Changing a nanobody against the GCN5 bromodomain

The target is the bromodomain of the histone acetyltransferase GCN5 from Yarrowia lipolytica: PHFAVMQHVLSELQNHASAWPFAQAVNRDEVPDYYEVIKEPMDLSTMEQRLEADSYKTMEEFVYDARLVFNNCRAYNNETTTYYKNANKLEKFMVAKIKEI

The starting binder is a nanobody of 124 residues: EVQLVESGGGLVQPGGSLRLSCAASGFTSGIVEMGWFRQAPGQEREFVALINKVYRGTDYSDSAKGRFTISRDNAKNTVYLQMNSLKPEDTGVYFCAAGEKSSGRNGVEGWDYWGQGTQVTVSS

In silico complex, binder last:
């Protein structure tokens, strides 16, 4: 019953104009220092894989991963950057979408 | 230290095309973001385009979107800006910039290294 709701929310996040920085995992080989700072990496493609593998049993588990995406970005990037602002916009968008359900 | 050298500017007619190049040298392994800014006489330096390897993507100003394409040749440590459908409003000095941290499109703050600039003039 939650799968269809999670799938809809994730699809809406992936299609949002502010989502492009979060679409894929940060490349460990090209940016190794990112993984020294960010201990629980997450991105929208990994969330999609987990969702399709039926790994999210509750909405709370899904939201936890989504908040990792936003919180990791705000931890890694300065608040003045486009990336930090994109995380804020996308999180607000997600919250609104979840409330509609 | 990182040094950036732009090339490819010149005079072109409205509707024409130019390809700018920015060659990076020195200790470039820490660079995660490269981009292009421009400055018309009497105006502040404004964002044009960026390419970011942390998030594996590109971003463009509203005026550049659909007409300009930023790309990178990692083997040559070179970033390009292909400019099509040029307008007189695109006239200015184009600067290459690079950052050791991701800054994004909001202003010049956070960009660590700058080139000398290359002049682009769009005039009939």
């Amino acid at each position: 019953p939650h799968f269809a709701v999670m799938q809809h929310v994730l699809s809406e996040l992936q299609n949002h104009a502010s989502a492009w920085p979060f679409a894929q995992a940060v490349n460990r080989d090209e940016v190794p220092d990112y993984y020294e700072v960010i201990k629980e990496p997450m991105d929208l493609s990994t969330m999609e894989q987990r969702l399709e593998a039926d790994s999210y049993k509750t909405m709370e588990e899904f939201v936890y991963d989504a908040r990792l995406v936003f919180n990791n970005c705000r931890a890694y990037n300065n608040e003045t950057t486009t990336y930090y602002k994109n995380a804020n916009k996308l999180e607000k968008f997600m919250v609104a979408k979840i409330k509609e359900i | 230290e990182v040094q950036l050298v732009e090339s490819g500017g010149g005079l072109v007619q409205p509707g024409g095309s130019l390809r700018l190049s920015c060659a990076a040298s020195g200790f470039t392994s820490g660079i995660v973001e490269m981009g292009w800014f421009r400055q018309a006489p009497g105006q502040e330096r404004e964002f044009v385009a960026l390419i970011n390897k942390v998030y594996r993507g590109t971003d463009y100003s509203d005026s550049a979107k659909g007409r300009f394409t930023i790309s990178r040749d990692n083997a040559k440590n070179t970033v390009y800006l292909q400019m099509n459908s040029l307008k007189p409003e695109d006239t200015g000095v184009y600067f290459c910039a690079a950052g050791e941290k991701s800054s994004g499109r909001n202003g010049v703050e956070g960009w660590d290294y700058w080139g000398q600039g290359t002049q682009v003039t769009v005039s009939s």

The site combines target loop residues, including W20, P21, Q24 to N27, E30, V31, N77, T80 and T81, with helical ones such as Y34, Y76, T82 and Y83. The binder meets it with E33 in CDR1, residues between N52 and D59 in CDR2, and S102, R105 and N106 in CDR3. Numbering runs sequentially along each chain and follows no antibody scheme. All structures and outcomes here are computed predictions, and real binding may differ. Each candidate is built on the current lead, which at first is the starting binder.

1. True or false: R56->M costs the binder some of its binding. True, and the predicted loss is large. In CDR2, R56 rests against the target's Q24 and hydrogen bonds to the backbone of its A25, whereas methionine only grazes A25. Methionine has no side-chain donor to offer a backbone carbonyl, which probably accounts for part of the loss.

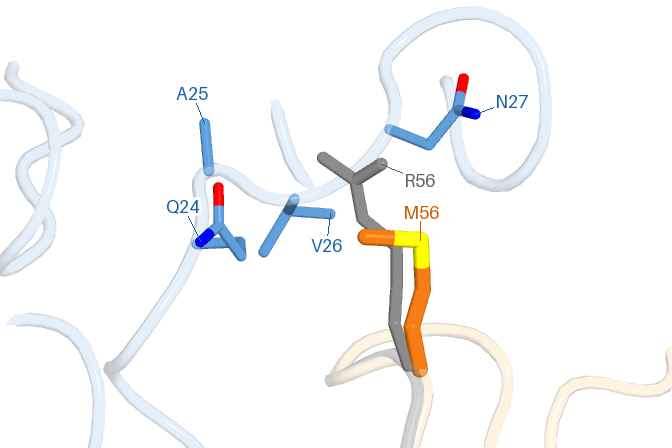
R56->M is shown with the old side chain in gray, the new one in orange and target residues Q24 to N27 in blue. In every panel, a dashed line is a polar contact in that particular model; only those that persist from model to model count as bonds in the text.

2. What does R56->K do to the strength of the complex? It is predicted to weaken it, though less than methionine does. Lysine keeps the positive charge and the bond to the target's A25 backbone, but gives up the packing on Q24. Binder E33 gains packing on target Y83 without making up the difference. Charge and a donor alone seem insufficient at position 56.

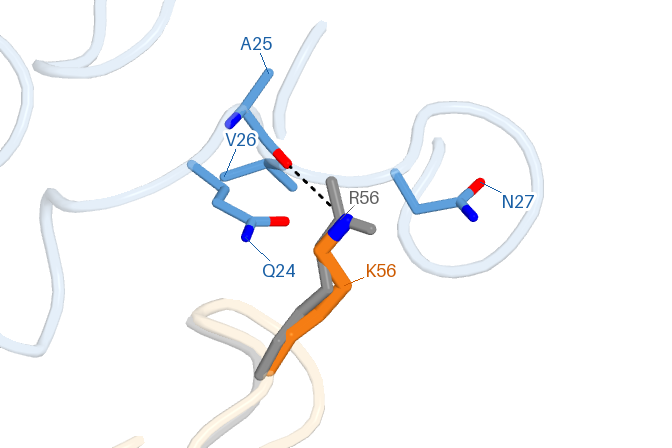
R56->K appears beside target Q24, A25, V26 and N27.

3. Is binding enhanced by G104->E? No, predicted binding is greatly diminished. This CDR3 glycine lightly brushes the target's T82 and Y83, and with glutamate the binder cannot be placed reliably. There may be no room for a charged side chain, or the loop may need glycine's backbone freedom.

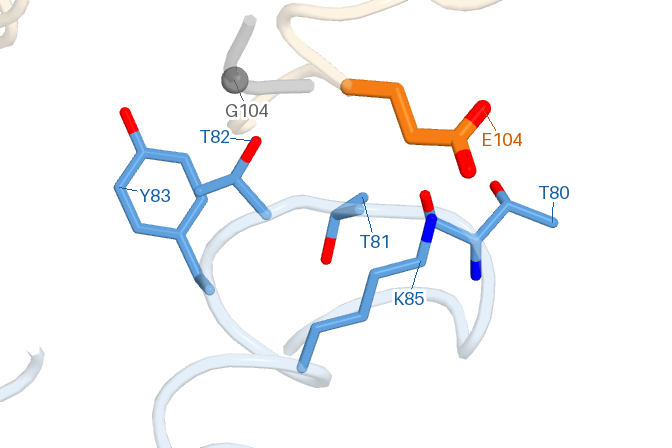
G104->E is laid onto the current lead's pose, near target T80 to Y83 and K85.

4. Following Y55->M, how does the binder compare with the current lead? It is expected to bind far worse. In CDR2, Y55 lies against the target's P21 and Y83 and hydrogen bonds to its N77. The methionine candidate has no dependable pose, plausibly because a flexible, nonpolar chain replaces neither the flat ring nor its hydroxyl.

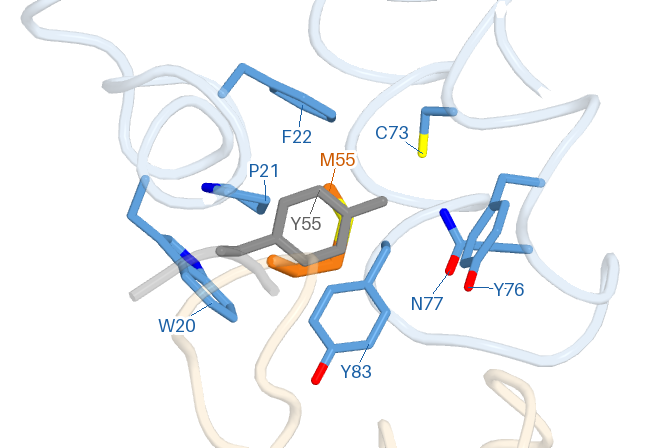
Y55->M is shown among target residues including P21, N77 and Y83.

5. May I ask whether S102->N, S103->F and G104->T together are bad news for binding? Yes, very bad news, by prediction. Binder S102 leans on target Y83, while its neighbours 103 and 104 skim the surface around target T82. With all three enlarged, no convincing arrangement emerges. Crowding in CDR3 is a reasonable guess, but no single change can be blamed.

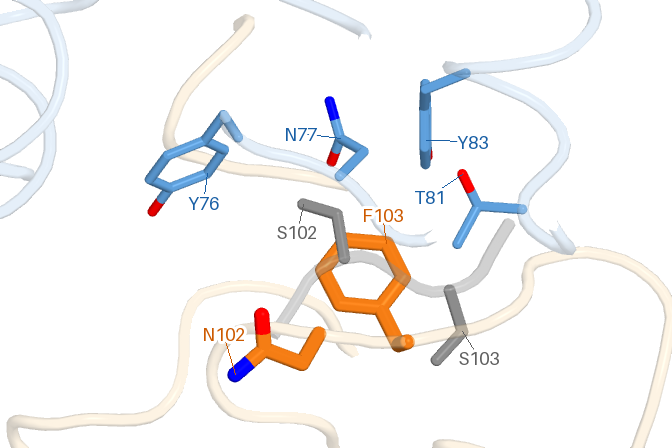
S102->N and S103->F are laid onto the current lead's pose, with target Y76, N77, T81 and Y83.

6. Would N52->D tighten or loosen the grip on the target? It loosens the modelled grip sharply. Aspartate keeps this CDR2 position's hydrogen bond to target Y83 and adds packing there, but the pose shifts. Binder E33 loses its bond to target Y83, binder R56 loses its bond to target A25, and binder D59 leaves target W20 to bond with T82. A new negative charge near the acidic E33 may be what unsettles the binder.

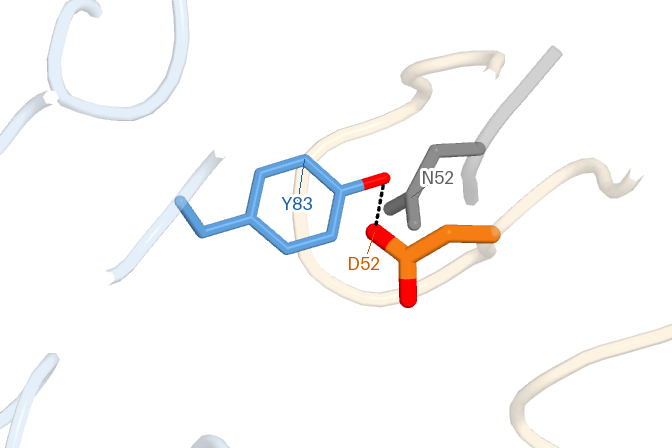
N52->D is shown next to target Y83.

7. True or false: R105->F costs the binder some of its binding. True, much of the predicted binding is lost. In CDR3, R105 lies against target T82 and bonds to it through the binder's backbone; phenylalanine merely brushes target T80. Binder N106 also loses its bond to T82. Gains elsewhere, including a salt bridge from binder R72 to target E30, apparently cannot replace this loop's attachment.

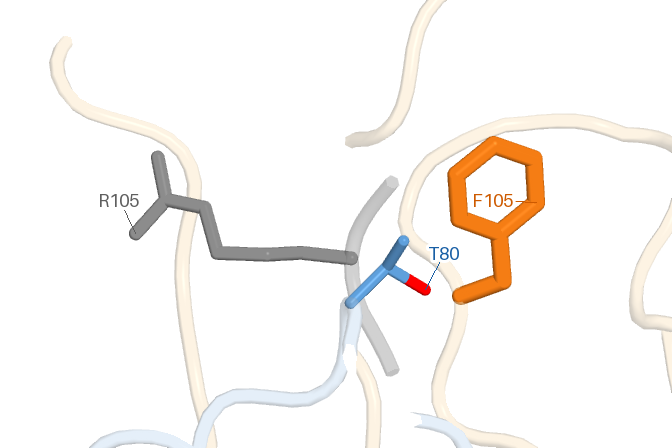
R105->F is shown near target T80, with the old binder laid onto the new pose.

8. What do E33->W, Y55->F and R105->T do to the strength of the complex? They are computed to weaken it severely, leaving no trustworthy pose. Tryptophan replaces the glutamate that bonds to target Y83, phenylalanine lacks the hydroxyl suited to target N77, and threonine shortens the side chain lying on target T82. Lost polar partners may matter, but the effects cannot be separated.

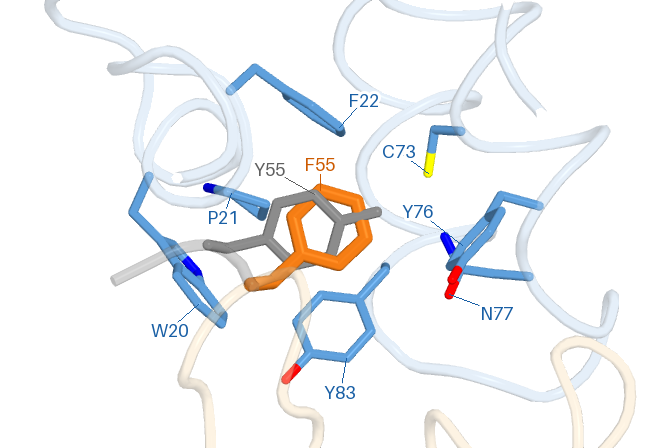
Y55->F is shown with target residues including P21, Y76, N77 and Y83.

9. Is binding enhanced by Y55->M, R56->K and N106->D? No, it is predicted to fall steeply, and the binder's placement becomes uncertain. The first two changes are each unfavorable alone. The third puts a charge where binder N106 bonds to target T82, and we learn only that it does not rescue the others.

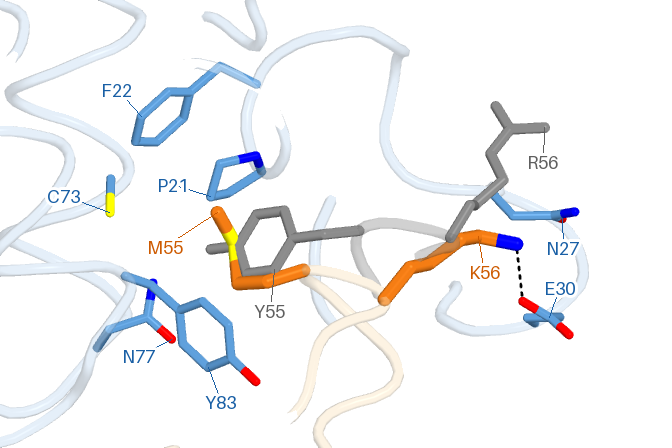
Y55->M and R56->K appear with target residues including P21, N27, N77 and Y83.

10. Following T28->I, S103->A and R105->S, how does the binder compare with the current lead? It is predicted to bind better, and it becomes the current lead with all three changes. Position 28 in CDR1 has no steady target contact before or after, and alanine at 103 skims target T81 to Y83 as serine does. Binder S105 keeps the backbone bond to target T82 without arginine's packing, while binder N106 loses its bond to T82. These contacts do not explain the gain, though they show that the backbone bond needs no arginine.

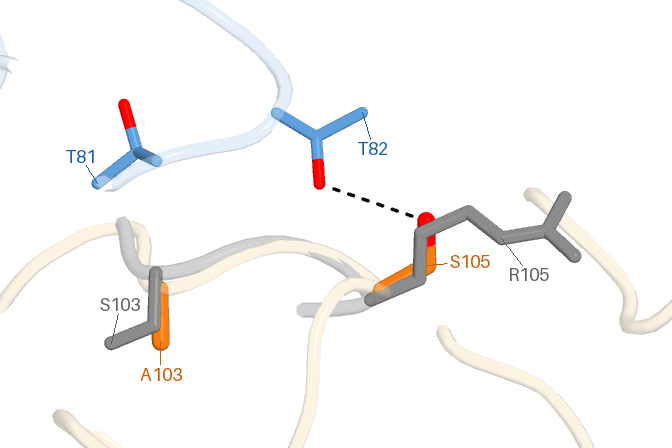
S103->A and R105->S are shown beside target T81 and T82.

11. Are K53->Y, S102->P and A103->Y bad news for binding? Yes, the expected loss is large. Position 53 in CDR2 still only grazes target E30 and V31. In CDR3, position 102 moves from target Y83 to Y76 and N77, position 103 now brushes target N78, and S105 loses its backbone bond to target T82. Packing on the target's Q24 and W20 also goes, despite gains elsewhere in CDR2. A rearranged CDR3 may be responsible, though no change is isolated.

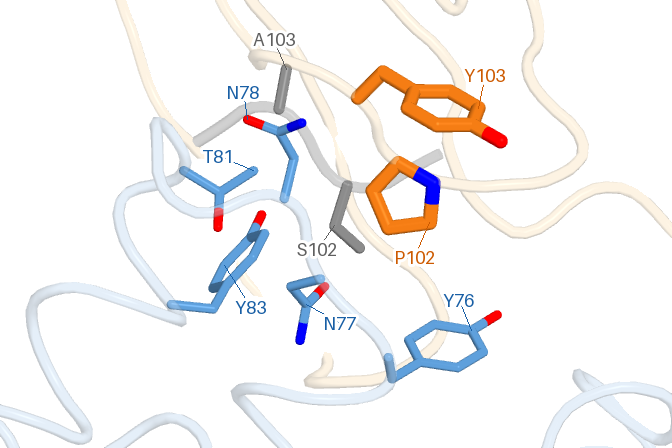
S102->P and A103->Y appear with target Y76, N77, N78, T81 and Y83.

12. Would L50->I tighten or loosen the grip? It is predicted to loosen it greatly. In CDR2, L50 sits just within reach of the target's W20 and Y83, and isoleucine retains only the faint touch on Y83. So small a difference hardly explains the result; perhaps branching nearer the backbone disturbs the neighbouring side chains.

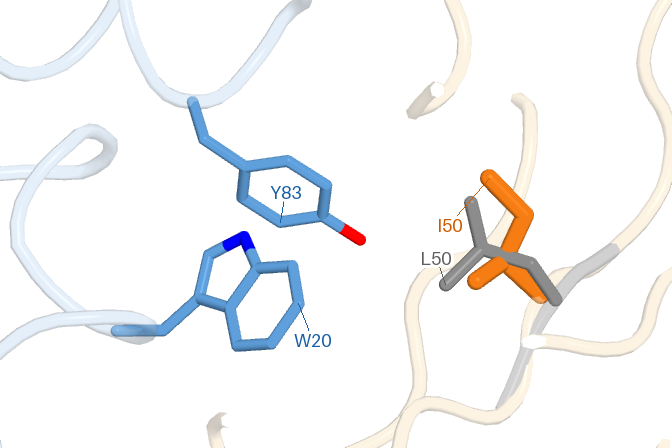
L50->I is shown with target W20 and Y83.

13. True or false: L50->M costs the binder some of its binding. True, the computed loss is large. Methionine presses on target Y83 more fully than leucine does, and binder V54 and Y55 gain packing. However, binder D59 comes off target W20, and binder R56 trades its packing on target Q24 for a hydrogen bond. Leucine's shape may help seat the binder against W20.

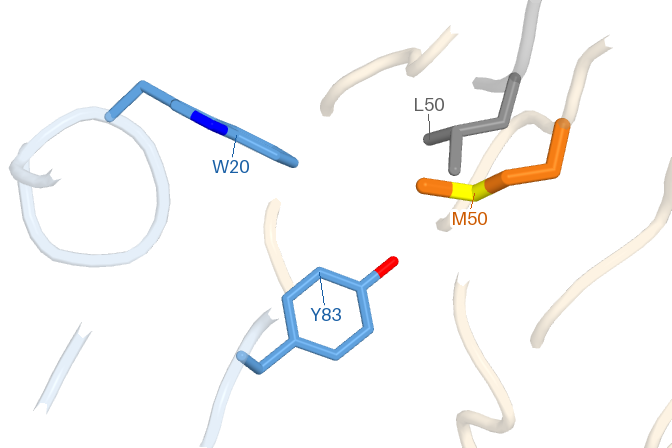
L50->M is shown with target W20 and Y83.

14. What does R56->Q do to the strength of the complex? It strengthens the modelled complex, and Q56 joins the current lead. Like arginine, glutamine rests on target Q24 and bonds to the A25 backbone, and binder K53 now settles against target E30. Set beside methionine and lysine, this suggests that position 56 needs packing and hydrogen bonding together, and can do without a positive charge.

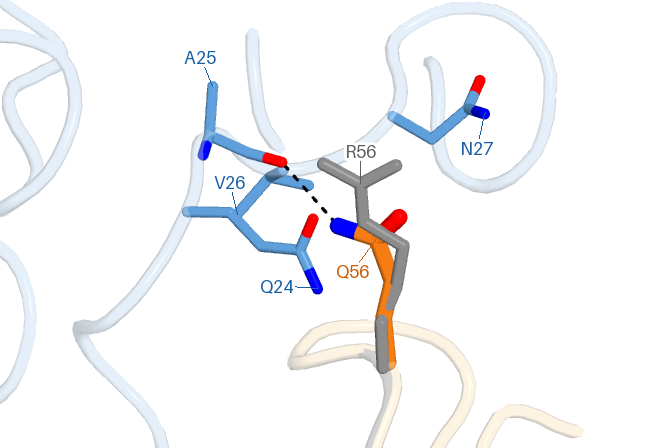
R56->Q appears beside target Q24, A25, V26 and N27.

15. Is binding enhanced by D59->W, G104->I and N106->H? No, it is expected to be far weaker. In the current lead, D59 lies on target W20, G104 skims target T82 and Y83, and N106 bonds to the target's T80 backbone while resting on T82. The candidate finds no reliable pose. Every replacement is bulkier, so any of them could obstruct the fit.

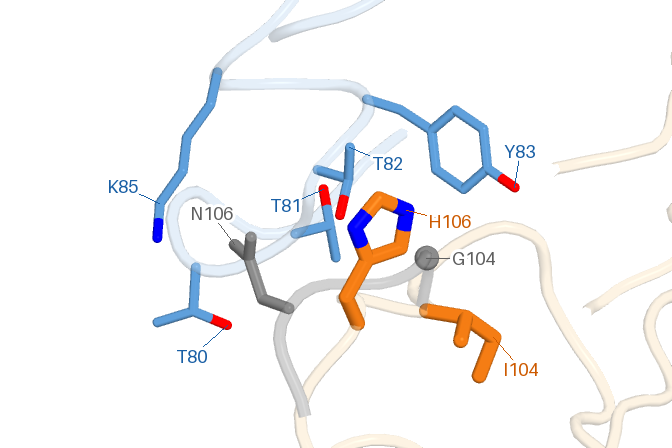
N106->H and G104->I are laid onto the current lead's pose, near target T80 to Y83 and K85.

16. Following Y55->N, D59->E and A103->S, how does the binder compare with the current lead? Its predicted binding is much worse, with no well-defined pose. Asparagine removes the ring that meets target P21 and Y83, glutamate lengthens the side chain at target W20, and serine restores the starting residue at 103. Given candidate 4, losing tyrosine is the main suspect, but the others may contribute.

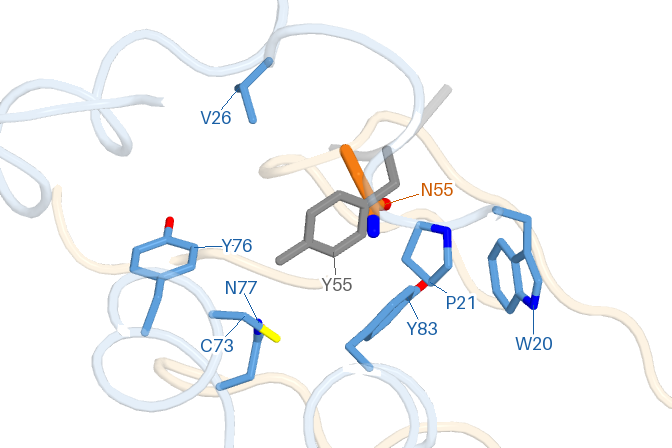
Y55->N is shown among target residues including P21, V26, N77 and Y83.

17. Might L50->Q, T58->I and E109->T be bad news for binding? Yes, the prediction is far poorer, and the binder's position is unresolved. The original residues make only glancing contact: L50 with target W20 and Y83, T58 in CDR2 with target W20, and E109 in CDR3 with target T80. Position 50 is already sensitive on its own, which makes it a plausible but unproven cause.

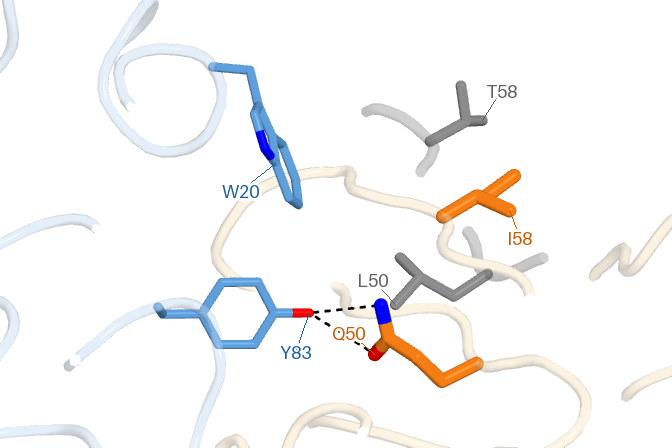
L50->Q and T58->I appear with target W20 and Y83.

18. Would S105->H tighten or loosen the grip? It is predicted to loosen it, so serine stays. Histidine keeps the backbone bond to target T82 and adds packing on it, so the contacts do not account for the decline. Extra packing from position 105 seems to be no guarantee of a better design.

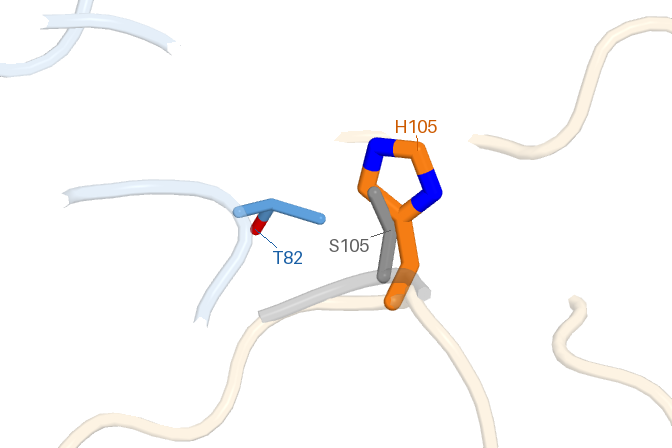
S105->H is shown beside target T82.

19. True or false: L50->V, D59->S and E109->R cost the binder some of its binding. True, predicted binding drops heavily, and no credible pose remains. Valine and serine shorten the side chains facing target W20, while arginine reverses the charge near target T80. Valine branches early, like isoleucine in candidate 12, and may share its problem, although this combination cannot establish that.

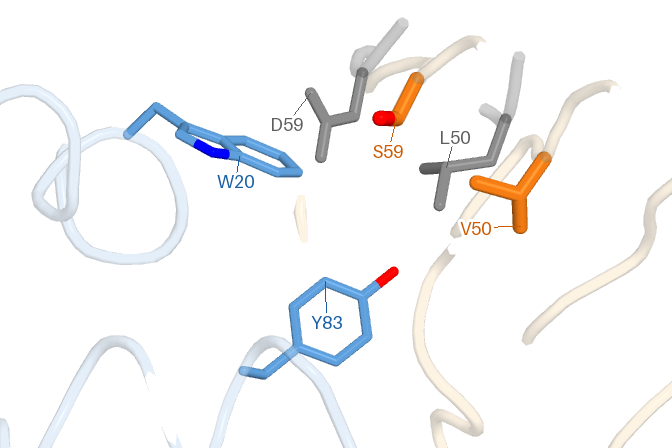
D59->S and L50->V appear with target W20 and Y83.

The best design overall is candidate 14, which carries T28->I, R56->Q, S103->A and R105->S and is predicted to bind better than the start, with a confidently modelled interface: EVQLVESGGGLVQPGGSLRLSCAASGFISGIVEMGWFRQAPGQEREFVALINKVYQGTDYSDSAKGRFTISRDNAKNTVYLQMNSLKPEDTGVYFCAAGEKSAGSNGVEGWDYWGQGTQVTVSS

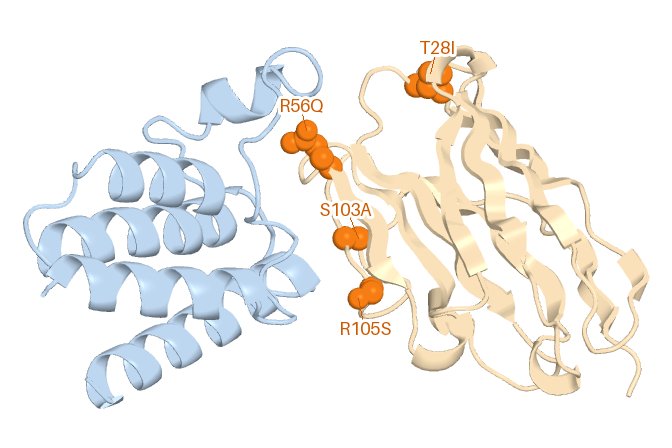
The whole final complex shows the target in pale blue, the binder in pale orange and the side chains that differ from the start as orange spheres.

So what does this target want from a binder? The predictions favor surrounding its Y83, with hydrogen bonds from binder E33 and a neutral N52, and packing from binder Y55 and S102. Tyrosine suits position 55, where it also covers target P21 and bonds to N77. Nearby, the binder's small hydrophobic V54 meets target V26, V31 and Y76, its K53 meets target E30, and its D59 meets target W20, though none of these is tested alone. At 56 the predictions favor glutamine, which lies on target Q24 while bonding to the A25 backbone.

In CDR3, they favor small residues from 102 to 105, with the backbone of 105 bonded to target T82 and binder N106 bonded to the backbone of target T80. They disfavor glutamate at 104, phenylalanine or histidine at 105, aspartate at 52, methionine at 55 or 56, and even conservative replacements of L50. In these predictions, a residue with little direct contact is not necessarily free to change, and an added contact has to be weighed against what the rest of the interface gives up.